# Side-chain changes in a nanobody against a DUF6894 protein

The target was a DUF6894 domain-containing protein from Sphingomonadales.

Target sequence: MMPAFYFHLRGDEYHVPDLTGQEWPDEMEARREAERLAAELVDTARLAGGLPRGGTIEVLDADQRPILTLPLQSGERK

Starting nanobody, numbered sequentially along the chain: QVQLQESGGGLVQAGGSLRLSCTYSGQTSSIFFLGWFRQAPGKERETVATINAFGGGTQYADAVKGRFTISRDNAKDTVYLEMNSLKPEDTAVYYCASLVITSVRNRTTNWGQGTQVTVSS

Predicted structure:
Amino acid sequence: MMPAFYFHLRGDEYHVPDLTGQEWPDEMEARREAERLAAELVDTARLAGGLPRGGTIEVLDADQRPILTLPLQSGERK
Amino acid sequence: QVQLQESGGGLVQAGGSLRLSCTYSGQTSSIFFLGWFRQAPGKERETVATINAFGGGTQYADAVKGRFTISRDNAKDTVYLEMNSLKPEDTAVYYCASLVITSVRNRTTNWGQGTQVTVSS
Repeated sequence: MMPAFYFHLRGDEYHVPDLTGQEWPDEMEARREAERLAAELVDTARLAGGLPRGGTIEVLDADQRPILTLPLQSGERK
Repeated sequence: QVQLQESGGGLVQAGGSLRLSCTYSGQTSSIFFLGWFRQAPGKERETVATINAFGGGTQYADAVKGRFTISRDNAKDTVYLEMNSLKPEDTAVYYCASLVITSVRNRTTNWGQGTQVTVSS
């Protein structure tokens, strides 16, 4: 049975919770997934000039313990 | 999913003004951005203006700064593009689009069908 990790998208003015979670073998693999999701989010938001400021992916384990907070690249264009 | 419907396109003389409207419906609480995009014949689709759904911050393509204004009316679920000092090079099909994010893994861009804007000299 692999541990579950929860990947929440959070910003200064928004919060998109991960209610489902994903199973990964360990924290290293969960971090790798967070990095992949961050890259995809940034890429998706490029058309809009980037994500709103202050965005992070916050990874928690099944006990609600914080594993990492991964800042998203601010993409506001000038 | 978000459905978008543009209106307000048409034929206008150079130097004139036009207001585009886009009504949206569906999962509107999950919209992160709304925007206007355009595609002229033989060219790639390009961003015209965007507005974020949280603080209302806007961004504009250099070619339209000072002439176009994007705005949103939350009560009417509508985003507008006010186009002033129109030029023939603004001629294009204009699309409204939304970026919806419901989870870190579920991100969808929804597009309207487009409205034609033609600027004659």

All structures and binding effects described here were computed, not measured.

## T50S, R105K and R107P

The interaction between the target and the T50S/R105K/R107P mutant was predicted to suffer greatly. In CDR2, S50 lost threonine's hydrogen bond to the backbone of target A48. In CDR3, K105 kept the salt bridge to target D18, but P107 gave up arginine's bonds to target E40 and T44. Proline also constrains the backbone, which may have strained the loop.

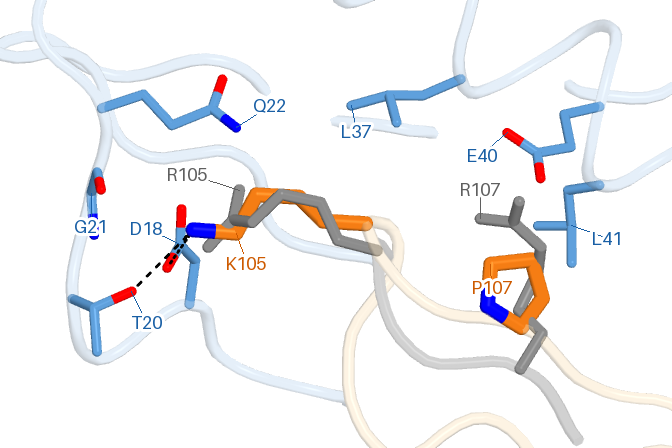
R105K and R107P near target D18, Q22, E40 and L41, with old side chains gray, new ones orange and target residues blue. Dashes in these pictures mark polar contacts in a single prediction; the text follows the consensus of the predictions, so the two can differ.

## I101L and S103T

Mutant I101L/S103T was classed as sharply affinity-lowering in the prediction. Both original CDR3 residues had only grazed target V16, with I101 also near target L9, L41 and L51. The mutant could not be placed reliably, so contacts did not explain the result.

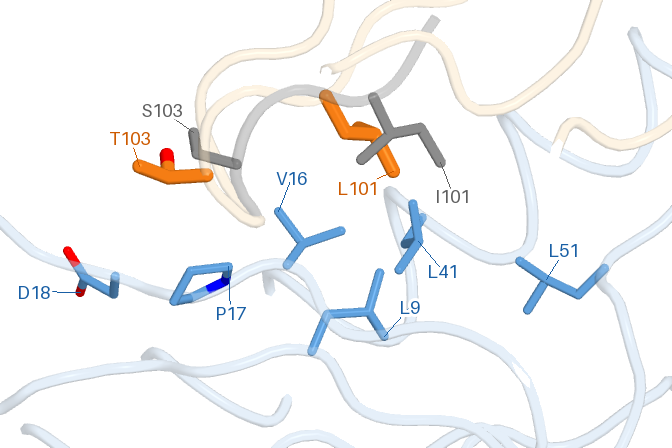
I101L and S103T beside target L9, V16, L41 and L51.

## G55N and T109M

G55N with T109M was predicted to bind more tightly than the running best, and replaced it. In CDR2, glycine's backbone hydrogen bond to target E13 gave way to light asparagine contacts with target E13 and E76. In CDR3, M109 brushed target T44 and A48, where threonine had made no lasting contact. Such faint contacts did not clearly account for the gain.

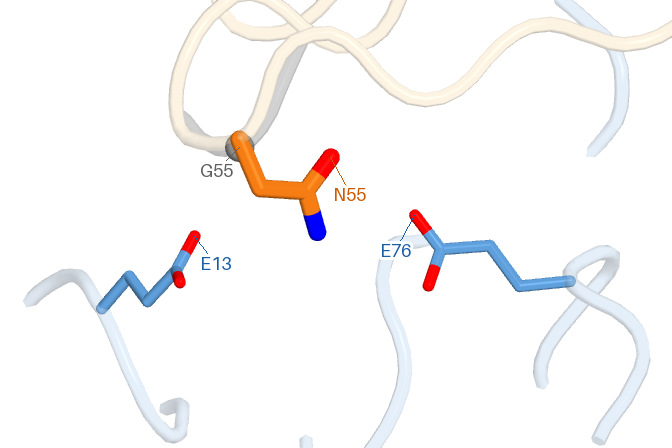
G55N beside target E13 and E76.

## F54R, N55H and R105Q

For the binder carrying F54R, N55H and R105Q, computed association was strongly disfavored relative to the running best. In CDR2, R54 retained contact with target E13 and Y14, and H55 leaned on that same glutamate. Neutral Q105 lost the salt bridge to target D18 and the hydrogen bond to target Q22. Leaving the aspartate without its positive partner was a plausible cost.

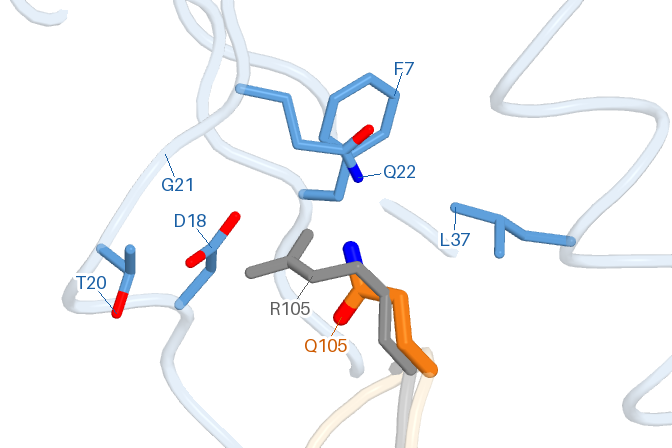
R105Q among target D18, Q22 and L37.

## F32Y, L99F and R105D

Predicted binding after F32Y, L99F and R105D deteriorated severely, and no dependable pose emerged. F32 in CDR1 had rested against target L9, Y14, V16 and P52, and L99 in CDR3 against target A45 and A48. Added bulk may have crowded either site, while D105 risked repelling target D18.

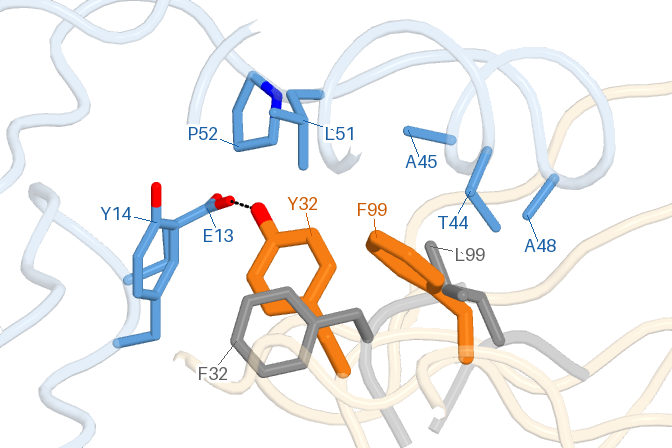
F32Y and L99F with target Y14, A45, A48 and P52.

## F32V, N52H and R107L

Following F32V, N52H and R107L, the modelled complex showed greatly impaired binding and an uncertain pose. The changes removed the aromatic ring at 32, the CDR2 asparagine that had hydrogen-bonded to target E76, and the arginine paired with target E40. Their effects could not be separated.

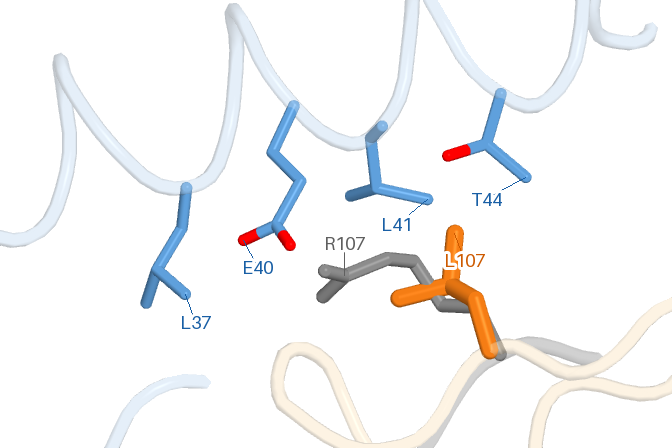
R107L near target L37, E40, L41 and T44.

## I101L, T102G and V104I

The target's interaction with the I101L/T102G/V104I mutant was expected to weaken greatly. Within CDR3, I104 kept valine's contacts with target F7, L9 and L37 and added I57, but L101 shifted from target L9 and L41 to V16. G102, like threonine, only skimmed target V16. Altered branching and glycine's flexibility may have unsettled the loop.

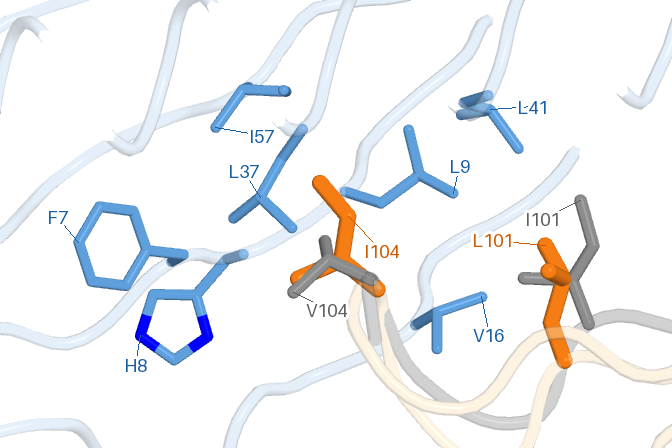
V104I and I101L among target F7, L9, V16, L37, L41 and I57.

## F54K and L99Y

The prediction marked F54K/L99Y as strongly affinity-lowering. K54 stayed against target Y14 and reached P52, but lost contact with E13 despite its complementary charge. Y99 moved from target A45 and A48 to T44. Binder F32 and F33 both lost target P52, suggesting that the changes had disturbed CDR1's seating as well.

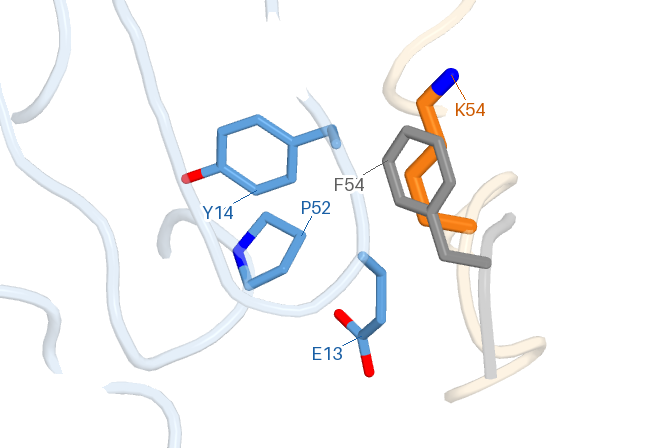
F54K beside target E13, Y14 and P52.

## L34I, A53G and R107F

L34I with A53G and R107F probably bound more loosely than the running best, according to the model. Positions 34 in CDR1 and 53 in CDR2 had no lasting target contact before or after. F107 lay along target E40, L41 and T44, but its ring could make no polar bond there. The other two changes might also have acted through loop shape.

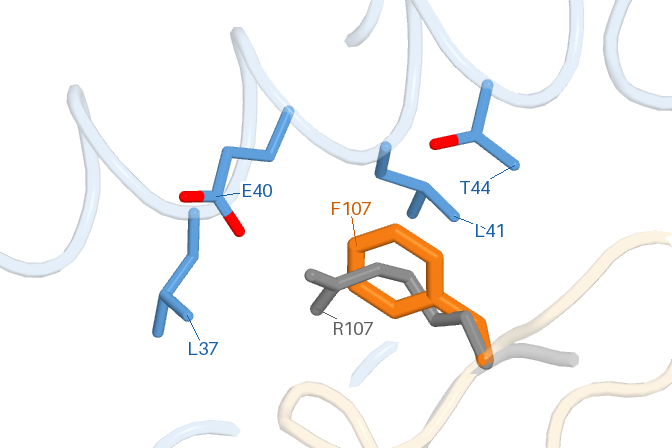
R107F against target E40, L41 and T44.

## F32L, F54Y and L99F

With F32L, F54Y and L99F, the running best was heavily favored over the mutant in the prediction. Y54 preserved the contacts with target E13 and Y14, whereas L32 kept only Y14, losing target L9, V16 and P52. F99 traded target A45 and A48 for T44. Leucine seemed too small for the first hydrophobic patch, and phenylalanine poorly shaped for the second.

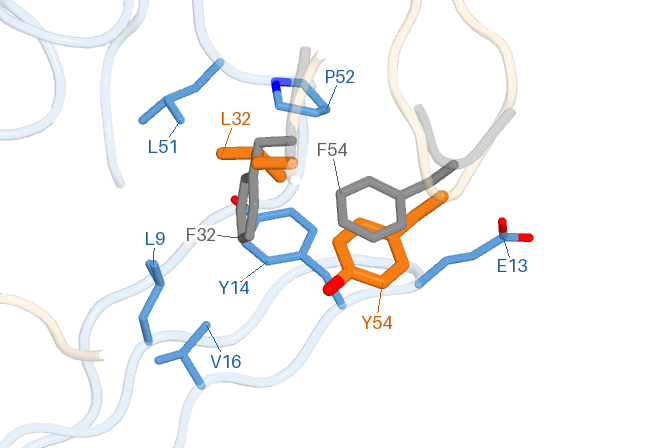
F32L and F54Y with target L9, E13, Y14, V16 and P52.

## L99W and T102W

Modelled binding fell steeply after L99W and T102W. W99 spread over target L41, T44, A45 and L51 but left A48, while W102 still only grazed target V16. Binder F33 lost target G50 and L51, and binder F32 lost target P52. The large ring at 99 may have gained its contacts at CDR1's expense.

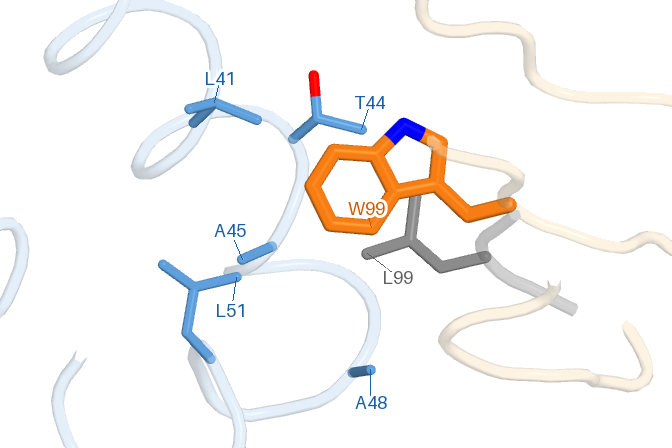
L99W among target L41, T44, A45, A48 and L51.

## F32K and M109T

Following F32K and M109T, predicted binding was badly impaired, with no trustworthy pose. T109 restored the starting residue in place of a methionine that had touched the target only lightly. Lysine was the likelier cause, since burying a charge against target L9, V16 and P52 would be costly.

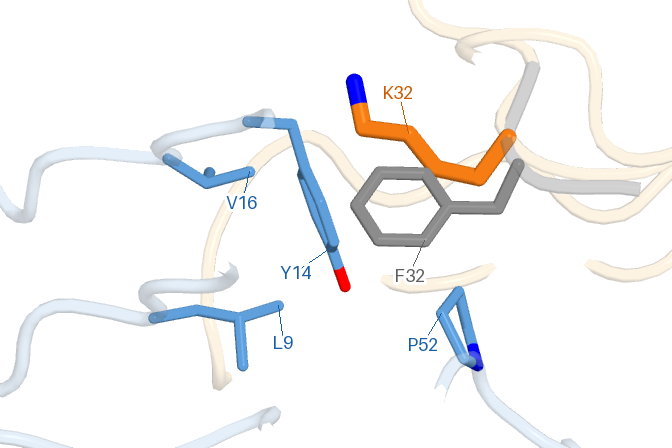
F32K beside target L9, Y14, V16 and P52.

## V104I and R107L

The interaction with the V104I/R107L mutant was computed to suffer heavily. I104 gained target I57 but lost L9. L107 lay against target L41 and T44 without the salt bridge to E40. Extra bulk at 104, the absence of a polar group at 107, or both may have been responsible.

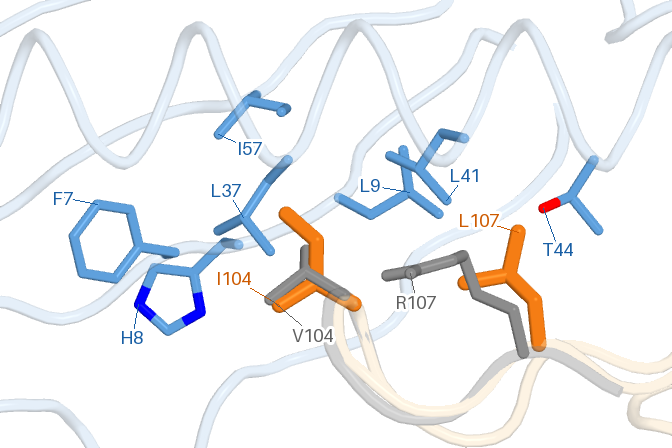
V104I and R107L with target F7, L9, L37, L41, T44 and I57.

## I101L and R107Y

Mutant I101L/R107Y was predicted to lower affinity substantially. L101 kept target L9 but exchanged L41 for V16. Y107 replaced the salt bridge with hydrogen bonding to the backbone of target E40 and L41. Binder F32 meanwhile lost target L9 and V16, so leucine may have intruded on the surface that the ring had covered.

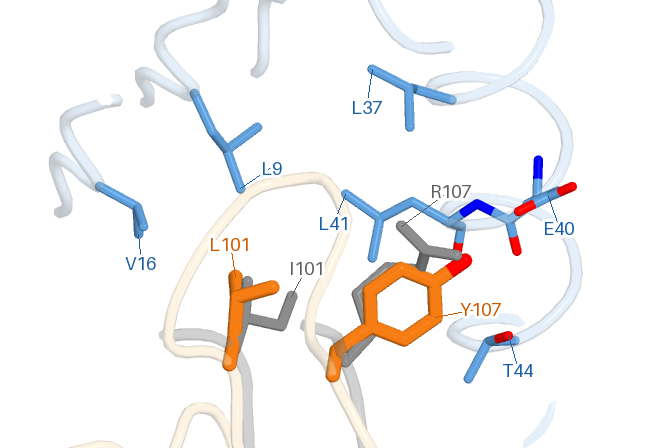
R107Y and I101L with target L9, V16, E40, L41 and T44.

## T102I, V104L and M109V

The model placed T102I/V104L/M109V as probably looser than the running best. L104 added target I57 to valine's contacts, V109 met target L47, and I102 remained at the fringe of target V16. Elsewhere, binder F32 lost target P52 and binder L99 lost target A48. More hydrophobic contact in one place apparently did not repay the losses in others.

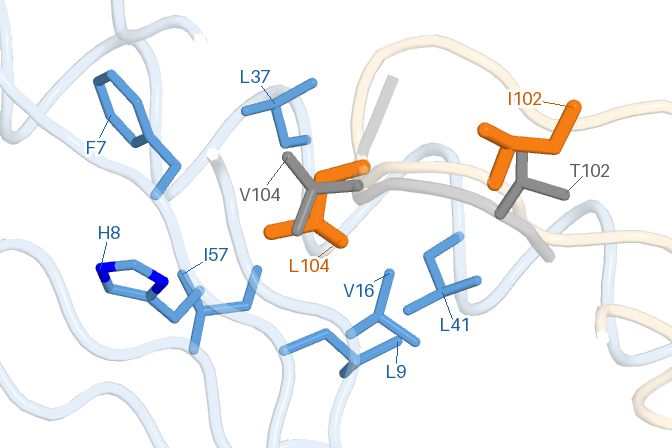
V104L and T102I near target F7, L9, V16, L37 and I57.

## F33Y, T102S and R107N

For the binder carrying F33Y, T102S and R107N, predicted association was favored, making it the new running best. Y33 kept target A48 and P52 but released G50 and L51, and S102 still only brushed target V16. N107 gave up the salt bridge to target E40, yet stayed against L41 and hydrogen-bonded to T44. Binder N55 also gained a hydrogen bond to target E13.

The salt bridge was therefore dispensable in this combination. A compact amide may have suited the threonine's hydroxyl, although no change was tested alone.

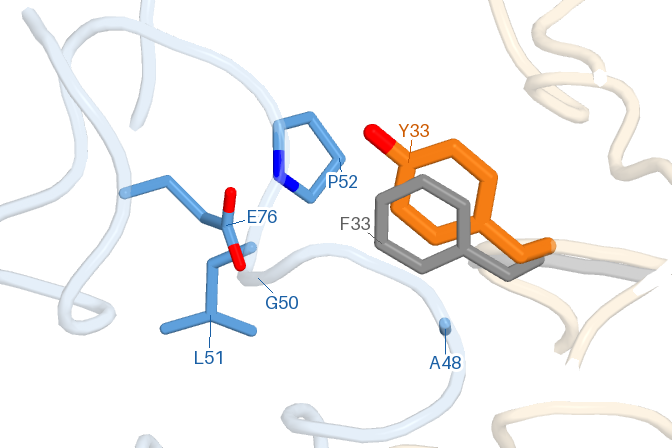
F33Y beside target A48, G50, L51 and P52.

## F32G and Y33L

Expected binding after F32G and Y33L deteriorated drastically, and the binder could not be positioned with confidence. Together, the two CDR1 rings had covered target L9, Y14, V16, A48 and P52. Glycine and leucine presumably left too little surface to fill that region.

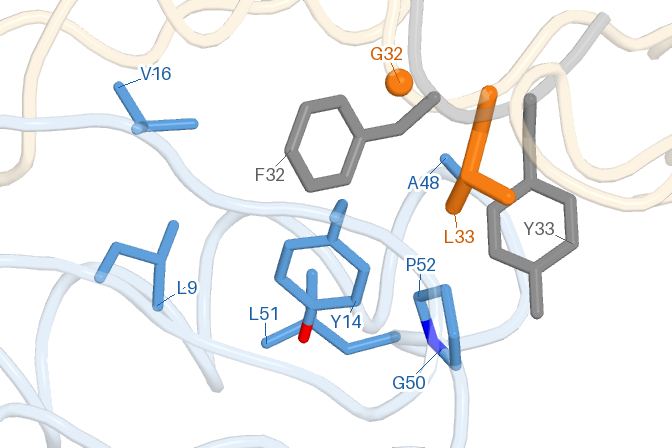
Y33L and F32G with target L9, Y14, V16, A48 and P52.

## F32L, Y33F and L99F

Following F32L, Y33F and L99F, the computed complex showed much weaker binding. F33 regained target G50 and L51, but L32 lost target L9 and V16, and F99 exchanged target A48 for L41. Phenylalanine at 33 had served in earlier running bests, so the other two changes were the likelier causes.

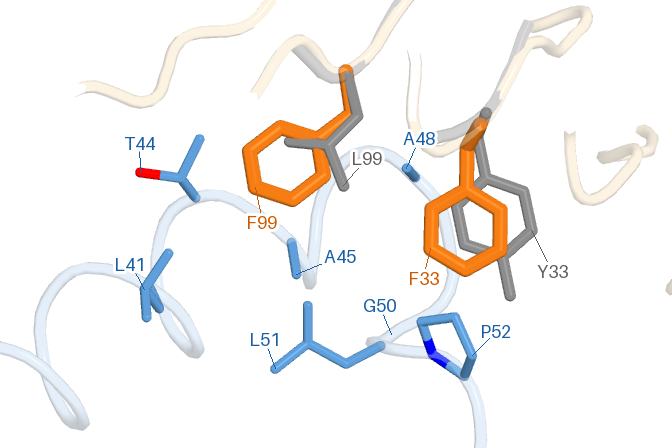
Y33F and L99F among target L41, T44, A45, A48, L51 and P52.

## The resulting nanobody

The best design overall carried F33Y, G55N, T102S, R107N and T109M. It was predicted to bind far better than the start, with a confidently modelled interface.

Final sequence: QVQLQESGGGLVQAGGSLRLSCTYSGQTSSIFYLGWFRQAPGKERETVATINAFNGGTQYADAVKGRFTISRDNAKDTVYLEMNSLKPEDTAVYYCASLVISSVRNNTMNWGQGTQVTVSS

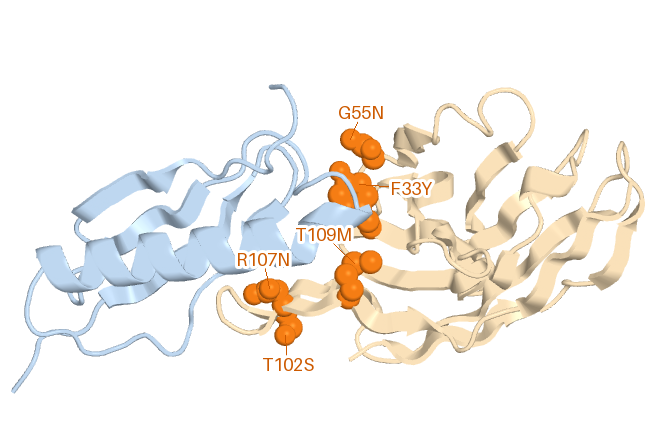
The whole final complex, with the target pale blue, the binder pale orange and side chains that differ from the start as orange spheres.

## What this target wanted

The predictions favored a hydrophobic core with closely fitted side chains. In CDR1, that meant F32 against target L9, Y14, V16 and P52, with an aromatic at 33 against target A48 and P52. In CDR2, F54 covered target Y14 and P52. CDR3 did best with moderate aliphatic residues: L99 against target T44, A45 and A48, I101 against target L41, and V104 against target F7, L37 and I57. Framework F37, T47 and W111 met target L47.

Around this core, the favored polar partners were N55 for target E13, positively charged R105 for target D18 and Q22, and N107 for target T44. S102 and M109 accompanied predicted gains but made little contact.

The predictions argued against replacing F32, placing a positive charge at 54 or an aromatic at 99, swapping I101 for leucine, enlarging V104, or removing the positive charge at 105. Rings and purely hydrophobic side chains at 107 also fared poorly. Because every mutant combined changes, these preferences remained inferences about individual positions.